# Variants of a nanobody designed against a Pectobacterium HicB-like antitoxin

The nanobody covered a surface of the Pectobacterium HicB-like antitoxin domain-containing protein formed by β-strands, one face of a helix and nearby loops. Structures and outcomes alike were computed rather than measured, so every statement about binding is a prediction.

Target sequence: MMKYTICIHQAENGDHSGFVPDIAGCYFAGNSLEAAIADAYAAIDTHLVYQAEKGKAIPLAKDISEYINDDDCRNSYLTCIDIDIAKYTANAI

Starting nanobody: QLQLVESGGGLVQAGGSMRLSCAASRNISGHVMGWHRQAPGKQRELVAKIFGGLTTYADSVKGRFTISRDNTKNTVYLQMNSLKVEDTAVYYCAAEDSRTYSEYWGQGTQVTVSS

This is the structural model for those sequences.
């Protein structure tokens, strides 16, 4: 299991936008917090499958404390989600 | 088949302001939009990105540049304030679909900041 930090911004209309700081280019969104978190799991899966297909190492997750004062996350909700990375490292058979 | 066309570049004096526009040929609401720049003799560098309400800036432009988007016009903007000679570069608009890893680039617009 790996704990990836996610950074989520809530707009005034209730839309949520977010990204995964340890996975470059991994963005997600939803029209509620619950929907955005569900999309985060899907976005991470897409990115890790892609990286594994290219033979790249799974990005290591930094501790959430590394992002508390990050300017890109300052006005956002920070949380962690658990990802079972075994399915990406064992090959995609 | 996403086409991106930049406009708004030109000559400006140091301390001045300029607004760049990037018109997209189709809907961009699902794309991470960004501005990059390449100064003479340097590597292309990220300036700013926007996705939904999330914005990211290079340290060198924080507090001076603002990226925004108008989804009804499929257009992304870069407002550049307090311009420095070091901001002289060709500015490129880029779009990325993070789920398909497709990238699209404009042809660039020249920004020249004179002292």
């Amino acid at each position: 299991m790996m704990k990836y930090t996610i950074c989520i911004h809530q707009a005034e209309n209730g839309d949520h936008s977010g990204f995964v700081p340890d996975i470059a280019g991994c963005y997600f969104a939803g029209n509620s917090l619950e929907a955005a978190i569900a999309d985060a799991y899907a976005a991470i899966d897409t990115h890790l499958v892609y990286q594994a297909e290219k033979g790249k190492a799974i990005p290591l997750a930094k501790d959430i404390s590394e992002y508390i004062n990050d300017d890109d996350c300052r006005n956002s909700y920070l949380t962690c989600i658990d990802i079972d990375i075994a399915k990406y490292t064992a090959n995609a058979i | 088949q996403l086409q991106l066309v930049e406009s708004g570049g030109g000559l400006v004096q140091a301390g001045g302001s300029m607004r760049l526009s990037c018109a997209a040929s189709r809907n961009i609401s699902g794309h991470v939009m960004g501005w990059h720049r390449q100064a003479p003799g340097k590597q292309r560098e990220l300036v700013a990105k926007i996705f939904g309400g999330l914005t990211t800036y290079a340290d060198s432009v924080k507090g001076r540049f603002t990226i925004s988007r108008d989804n009804t016009k499929n257009t992304v903007y870069l407002q550049m304030n307090s311009l420095k000679v070091e901001d002289t570069a060709v500015y490129y608009c880029a779009a990325e679909d993070s789920r398909t890893y497709s990238e699209y680039w404009g042809q660039g617009t020249q920004v020249t900041v004179s002292s």

Residues are numbered sequentially along each chain, not by an antibody scheme. Initially, the binder's CDR2 loop lay across the strands, CDR3 met the helix, and V32 of CDR1 rested against target Y27.

## 1. L54F

Predicted affinity rose with L54F in CDR2. Leucine had lain against target H9, S17, G18 and F19. Phenylalanine kept these contacts and also reached C7, I8 and S76. The wider coverage probably outweighed the loss of binder T56's contact with target D72 and binder K62's salt bridge to target D71. The mutation was carried forward.

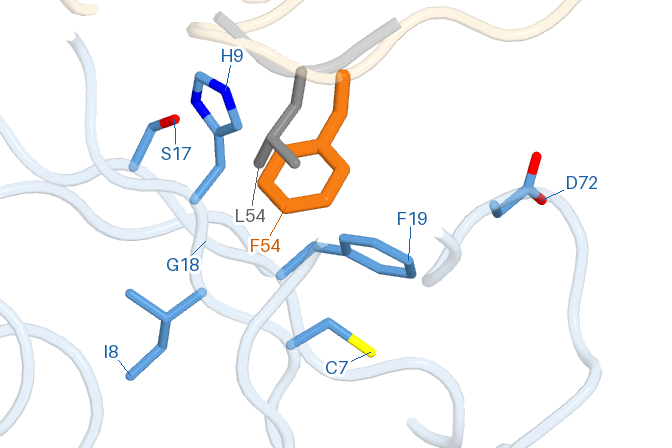
L54F beside target C7, H9, S17 and F19, with the old side chain gray, the new one orange and target residues blue. The close-ups each come from a single predicted structure, whose polar contacts are dashed; the discussion ignores those that don't recur across predictions.

## 2. Y101F

Y101F in CDR3 was predicted to be advantageous and was retained. Removing the hydroxyl cost a hydrogen bond to target H47, but the ring stayed against H47 and Y50 and added T46, suggesting that packing mattered more here. Elsewhere, binder K49 gained a hydrogen bond to target Y27.

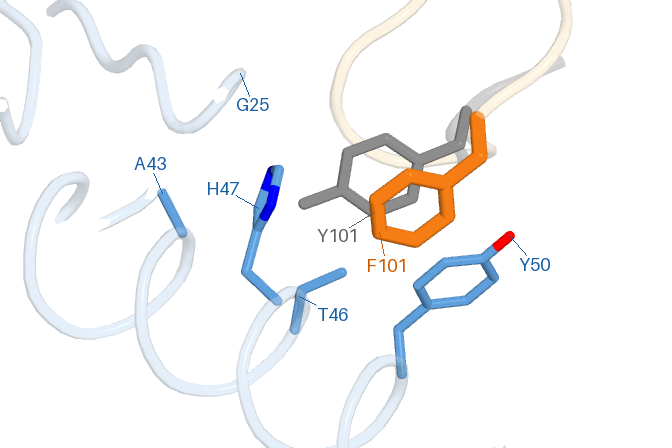
Y101F with target T46, H47 and Y50.

## 3. G52D/G53S/F54L/R99L

With G52D/G53S/F54L/R99L, predicted affinity fell far below that of the best design so far. No reliable binding geometry emerged. The variant replaced two CDR2 glycines near target S17, shrank residue 54 and removed the CDR3 charge paired with target D39, but these effects could not be separated.

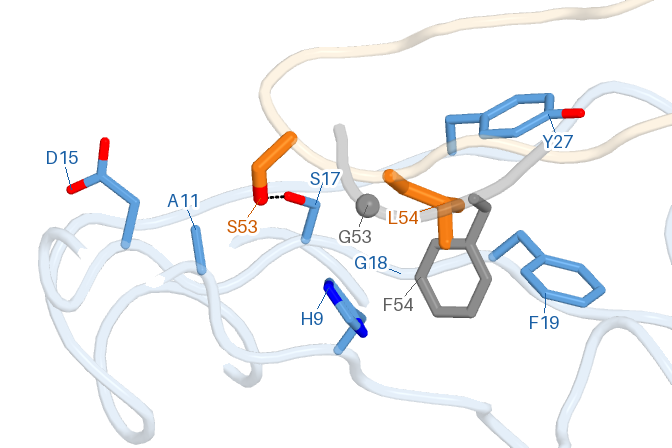
F54L and G53S near target H9, S17 and F19.

## 4. R99M

R99M was predicted to be severely damaging. Arginine had formed a salt bridge with target D39 and a hydrogen bond to the Y27 backbone while lying along A43 and T46. Methionine touched target A42, A43 and T46 but made neither polar interaction, and binder K49 lost its hydrogen bond. Nonpolar contact apparently could not compensate.

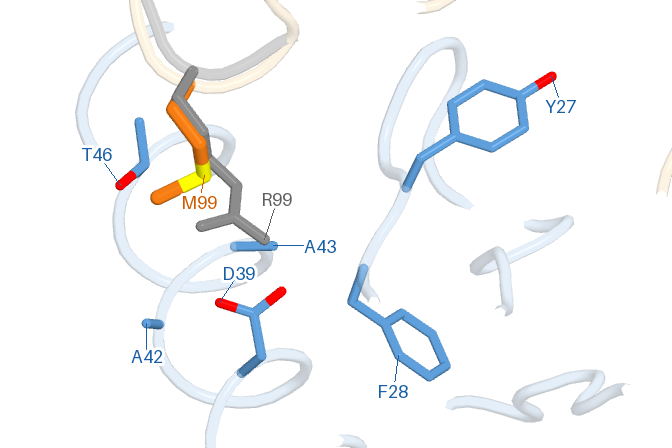
R99M among target Y27, D39, A43 and T46.

## 5. R99H

R99H lowered predicted affinity. Histidine touched target A43 and hydrogen-bonded to D39 in place of the salt bridge, while binder S98 took over the bond to the target Y27 backbone. This partial polar replacement may explain why the penalty was smaller than with methionine.

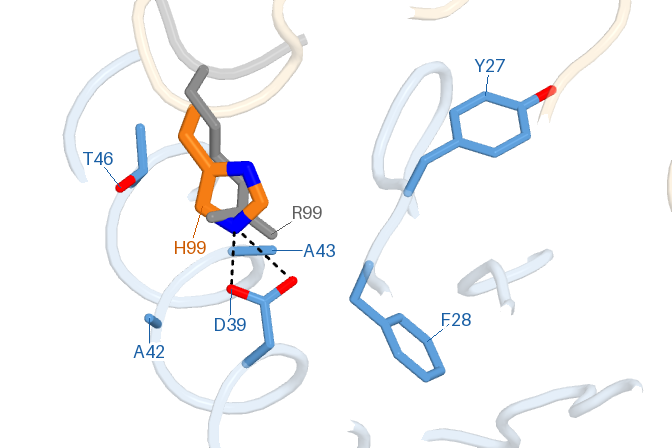
R99H beside target Y27, D39 and A43.

## 6. G52R/F54L/T56Y/F101W

The combination G52R/F54L/T56Y/F101W sharply reduced predicted affinity. Binder R52 gained a salt bridge to target D15, Y56 leaned on target D72, and W101 kept the helix contacts. However, L54 covered less surface, and binder G53 and S98 lost their backbone hydrogen bonds to target S17 and H47. The bulkier residues may together have displaced both loops.

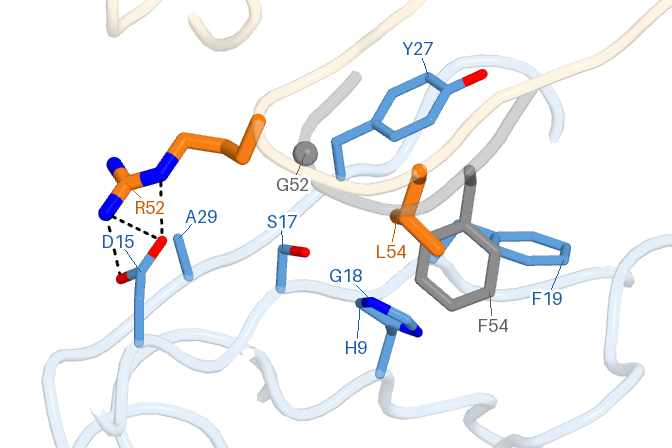
F54L and G52R with target D15, S17, F19 and A29.

## 7. K49A

K49A in CDR2 was predicted to be damaging. Lysine had hydrogen-bonded to target Y27, whereas alanine made no lasting target contact, presumably because it lacks both the reach and the polar tip.

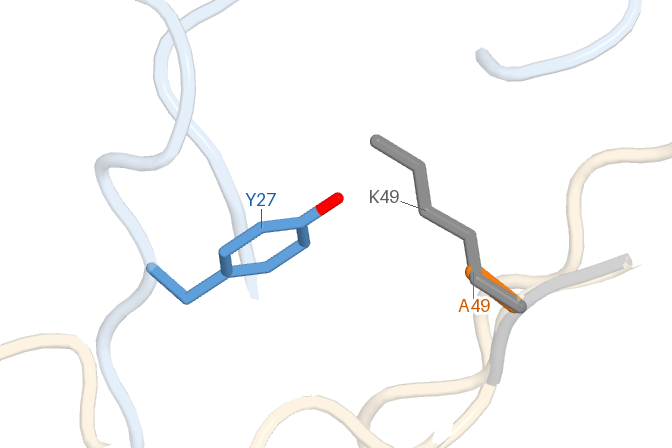
K49A near target Y27.

## 8. R99W

For R99W, predicted affinity fell steeply. Like methionine, tryptophan lay against target A42, A43 and T46 without bonding to D39 or the Y27 backbone. Binder F51 also lost contact with target S17. Aromatic bulk appeared to be a poor substitute for arginine's charged, hydrogen-bonding end.

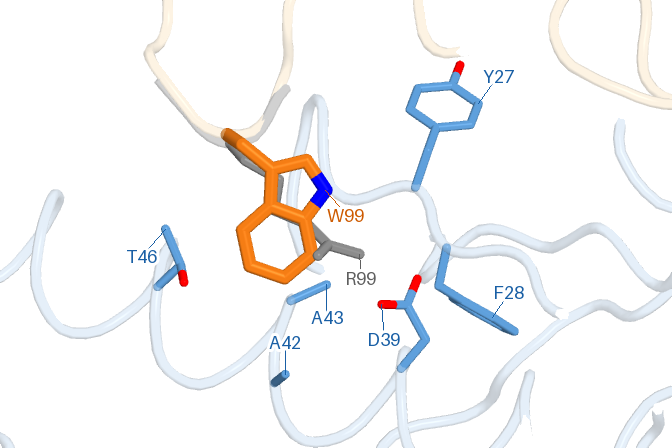
R99W among target D39, A42, A43 and T46.

## 9. G53Y/F54A/T56H/F101V

G53Y/F54A/T56H/F101V was predicted to be highly damaging, and the binder could not be placed with confidence. Removing aromatic rings from both the strand and helix contacts while enlarging residue 53 was a plausible cause, although no mutation was isolated.

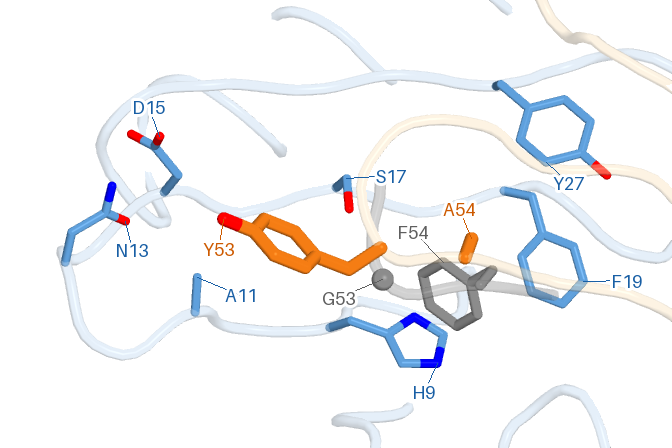
F54A and G53Y near target H9, S17 and F19.

## 10. G53A

G53A was predicted to be tolerated, with no clear gain, and was not retained. Alanine preserved the backbone hydrogen bond to target S17 and added contact with H9, while binder K49 lost its bond to target Y27. There seemed to be room for a methyl group.

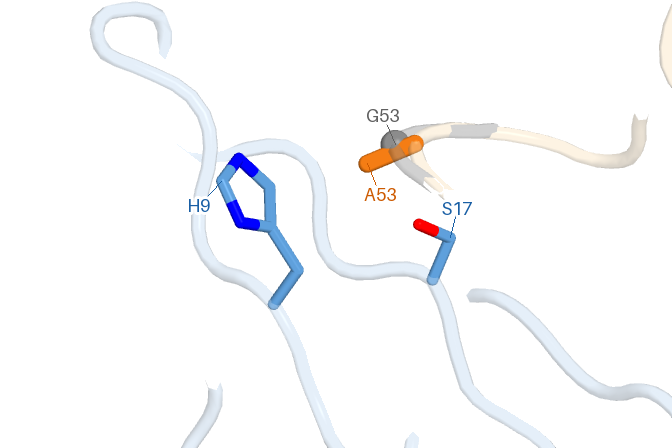
G53A beside target H9 and S17.

## 11. S98N

S98N in CDR3 left predicted affinity essentially unchanged. Asparagine kept the backbone hydrogen bond to target H47 and added bonds to H47 and the Y27 backbone. These gains may have been offset as binder K49 lost its bond to target Y27 and binder F51 left target S17. The best design so far kept serine.

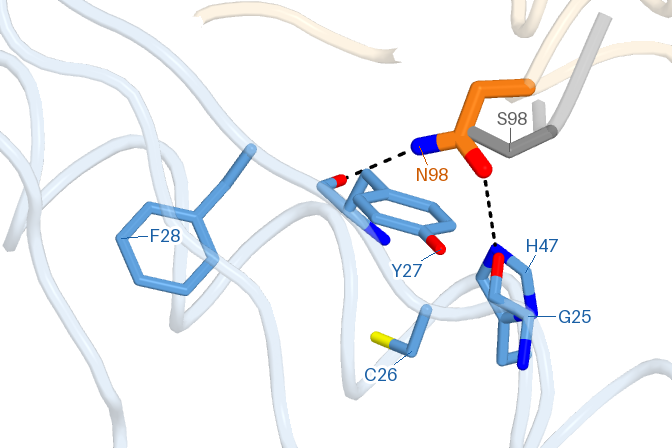
S98N with target Y27 and H47.

## 12. G53S

Predicted affinity fell with G53S. Serine touched and hydrogen-bonded to target H9, but the backbone bond to S17 disappeared, as did binder K49's bond to target Y27. Because the tolerated alanine had also lost the latter, the S17 bond was the likelier explanation.

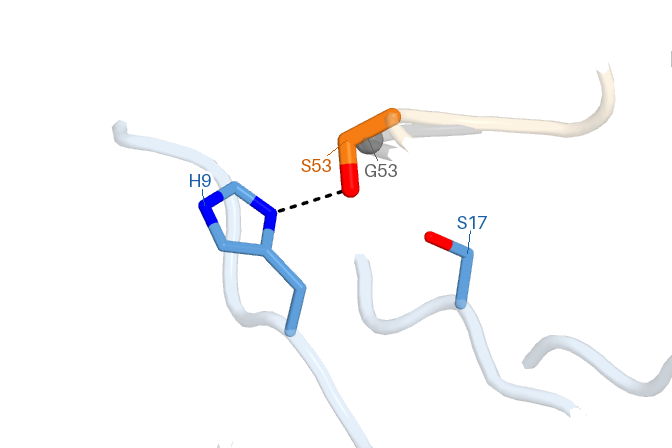
G53S beside target H9 and S17.

## 13. V32K/G53D/F54L/R99Y

V32K/G53D/F54L/R99Y produced a large fall in predicted affinity. The modelled complex was too uncertain for contacts to be assigned. New charges near target Y27 and S17 may have compounded the loss of the arginine that paired with target D39.

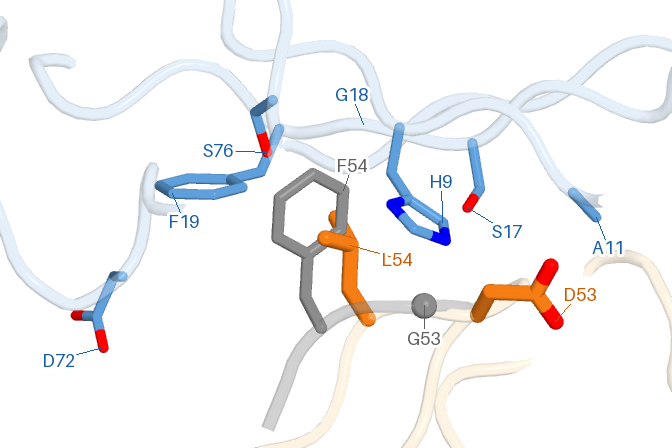
F54L and G53D near target H9, S17 and F19.

## 14. F54L/T56S/E96D/S102T

With F54L/T56S/E96D/S102T, predicted affinity rose, and all four mutations were carried forward. Binder S56 hydrogen-bonded to target D72, which threonine had only grazed, and binder K62 regained contact with target D71. The restored leucine gave up target C7, I8 and S76 but touched Y27. CDR3 positions 96 and 102 made no persistent target contact before or after. Better engagement of the acidic loop may have helped, but no single mutation could be credited.

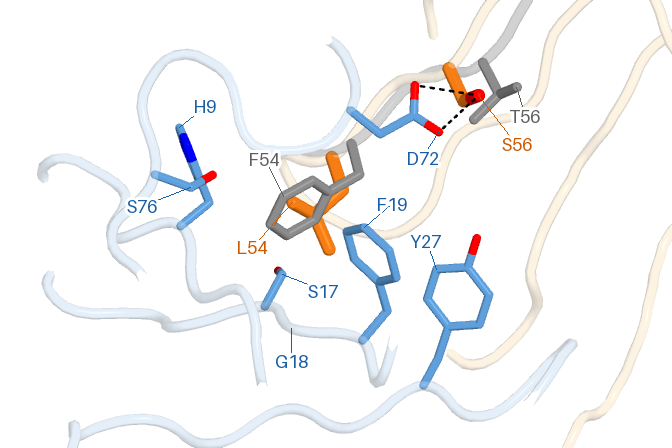
F54L and T56S with target H9, F19, Y27 and D72.

## 15. K49F

On this new background, K49F was predicted to be strongly damaging. Phenylalanine rested against target Y27 but could not replace lysine's hydrogen bond, and binder L54 lost contact with target H9 and S17. The ring may have disturbed how CDR2 sat on the strands.

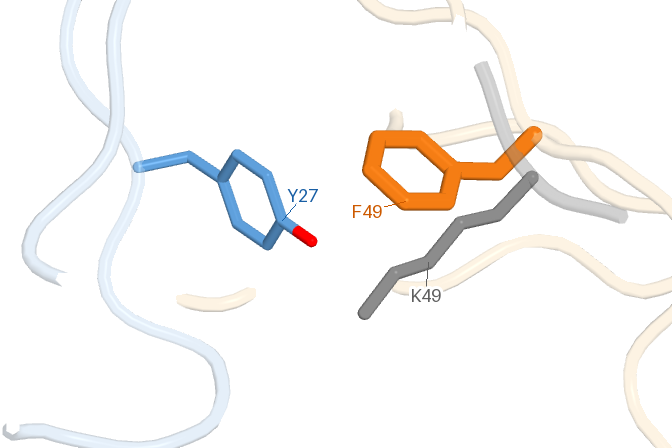
K49F beside target Y27.

## 16. L54F/S56R/S98R/R99P

L54F/S56R/S98R/R99P greatly lowered predicted affinity. Binder R56 formed a salt bridge with target D72, and binder R98 took over the bonds to target D39 and the Y27 backbone, while P99 made no stable contact. Yet binder F54 reached only target C7 and F19, and binder K49 lost its hydrogen bond. Shifting the arginine and introducing proline may have altered the overall fit.

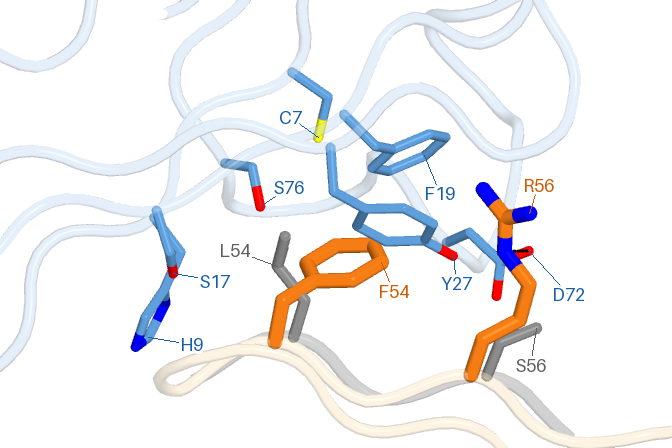
L54F and S56R with target C7, F19 and D72.

## 17. S29D/G30R/G53D/T55I

S29D/G30R/G53D/T55I was predicted to be damaging. In CDR1, R30 gained a salt bridge to target D39, while D29 made no sustained contact. In CDR2, I55 only brushed target D72, as threonine had, and D53 touched target H9 but lost the backbone bond to S17. That loss echoed G53S and may have contributed, along with binder L54 and K62 leaving target H9 and D71.

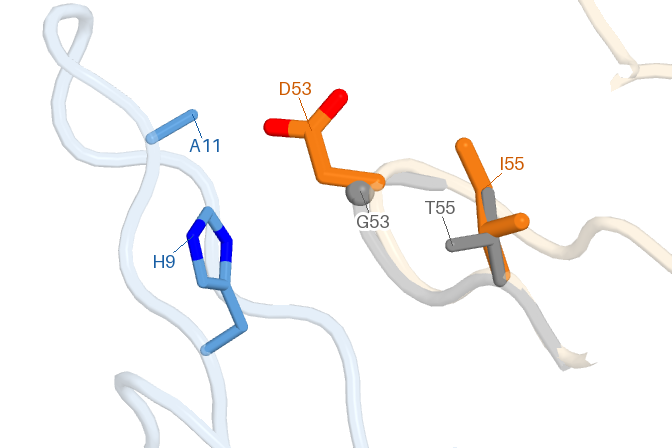
G53D and T55I with target H9 and A11.

## 18. K49I

Predicted affinity dropped sharply with K49I. Isoleucine scarcely reached target Y27, lysine's hydrogen-bond partner, and binder K62 no longer packed against target D71. Since tolerated variants had also lost the Y27 bond, that contact alone did not explain the sensitivity of position 49.

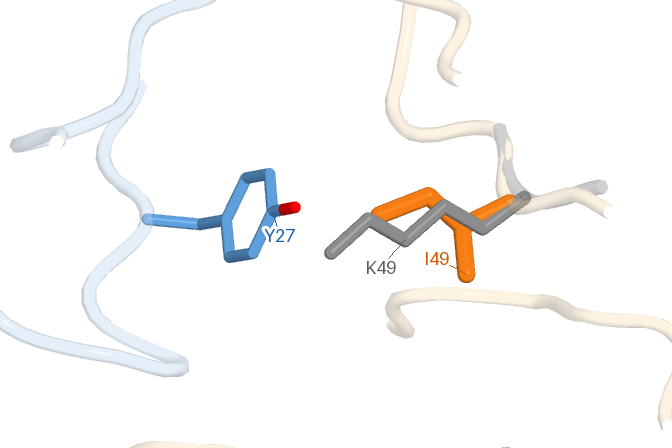
K49I near target Y27.

## Final design and interface preferences

Variant 14 was the best overall, with a confidently modelled interface and much higher predicted affinity than the start. Its net mutations were T56S/E96D/Y101F/S102T, position 54 having returned to leucine.

Final nanobody: QLQLVESGGGLVQAGGSMRLSCAASRNISGHVMGWHRQAPGKQRELVAKIFGGLTSYADSVKGRFTISRDNTKNTVYLQMNSLKVEDTAVYYCAADDSRTFTEYWGQGTQVTVSS

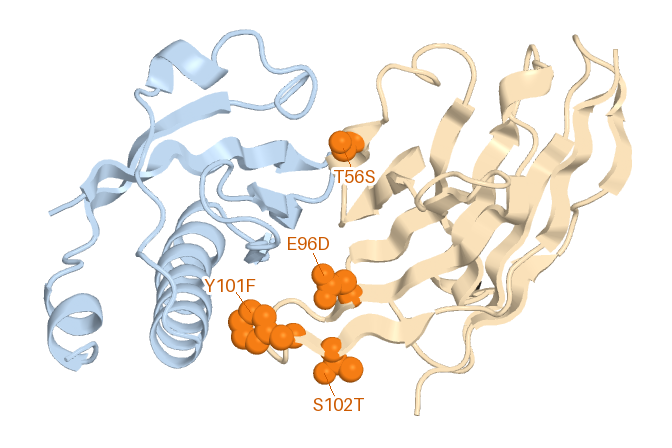
The final complex, with the target pale blue, the binder pale orange and side chains differing from the start as orange spheres.

Along the helix, the predictions favored arginine at binder position 99, linking target D39 to the Y27 backbone, and phenylalanine at 101 against target T46, H47 and Y50. Serine or asparagine at 98 preserved a backbone bond to target H47.

Over the strands, they favored lysine at binder position 49, glycine or alanine at 53, and a hydrophobic leucine or phenylalanine at 54. Binder V32 and F51 supplied nonpolar contacts around target Y27, though neither was varied alone. At the acidic loop, the preferred design had binder S56 hydrogen-bonded to target D72 and binder K62 salt-bridged to target D71.

The predictions argued against replacing binder R99, placing nonpolar residues at 49, or using side chains at 53 that cost the backbone bond to target S17. Variants that added salt bridges while disrupting existing contacts consistently had lower predicted affinity.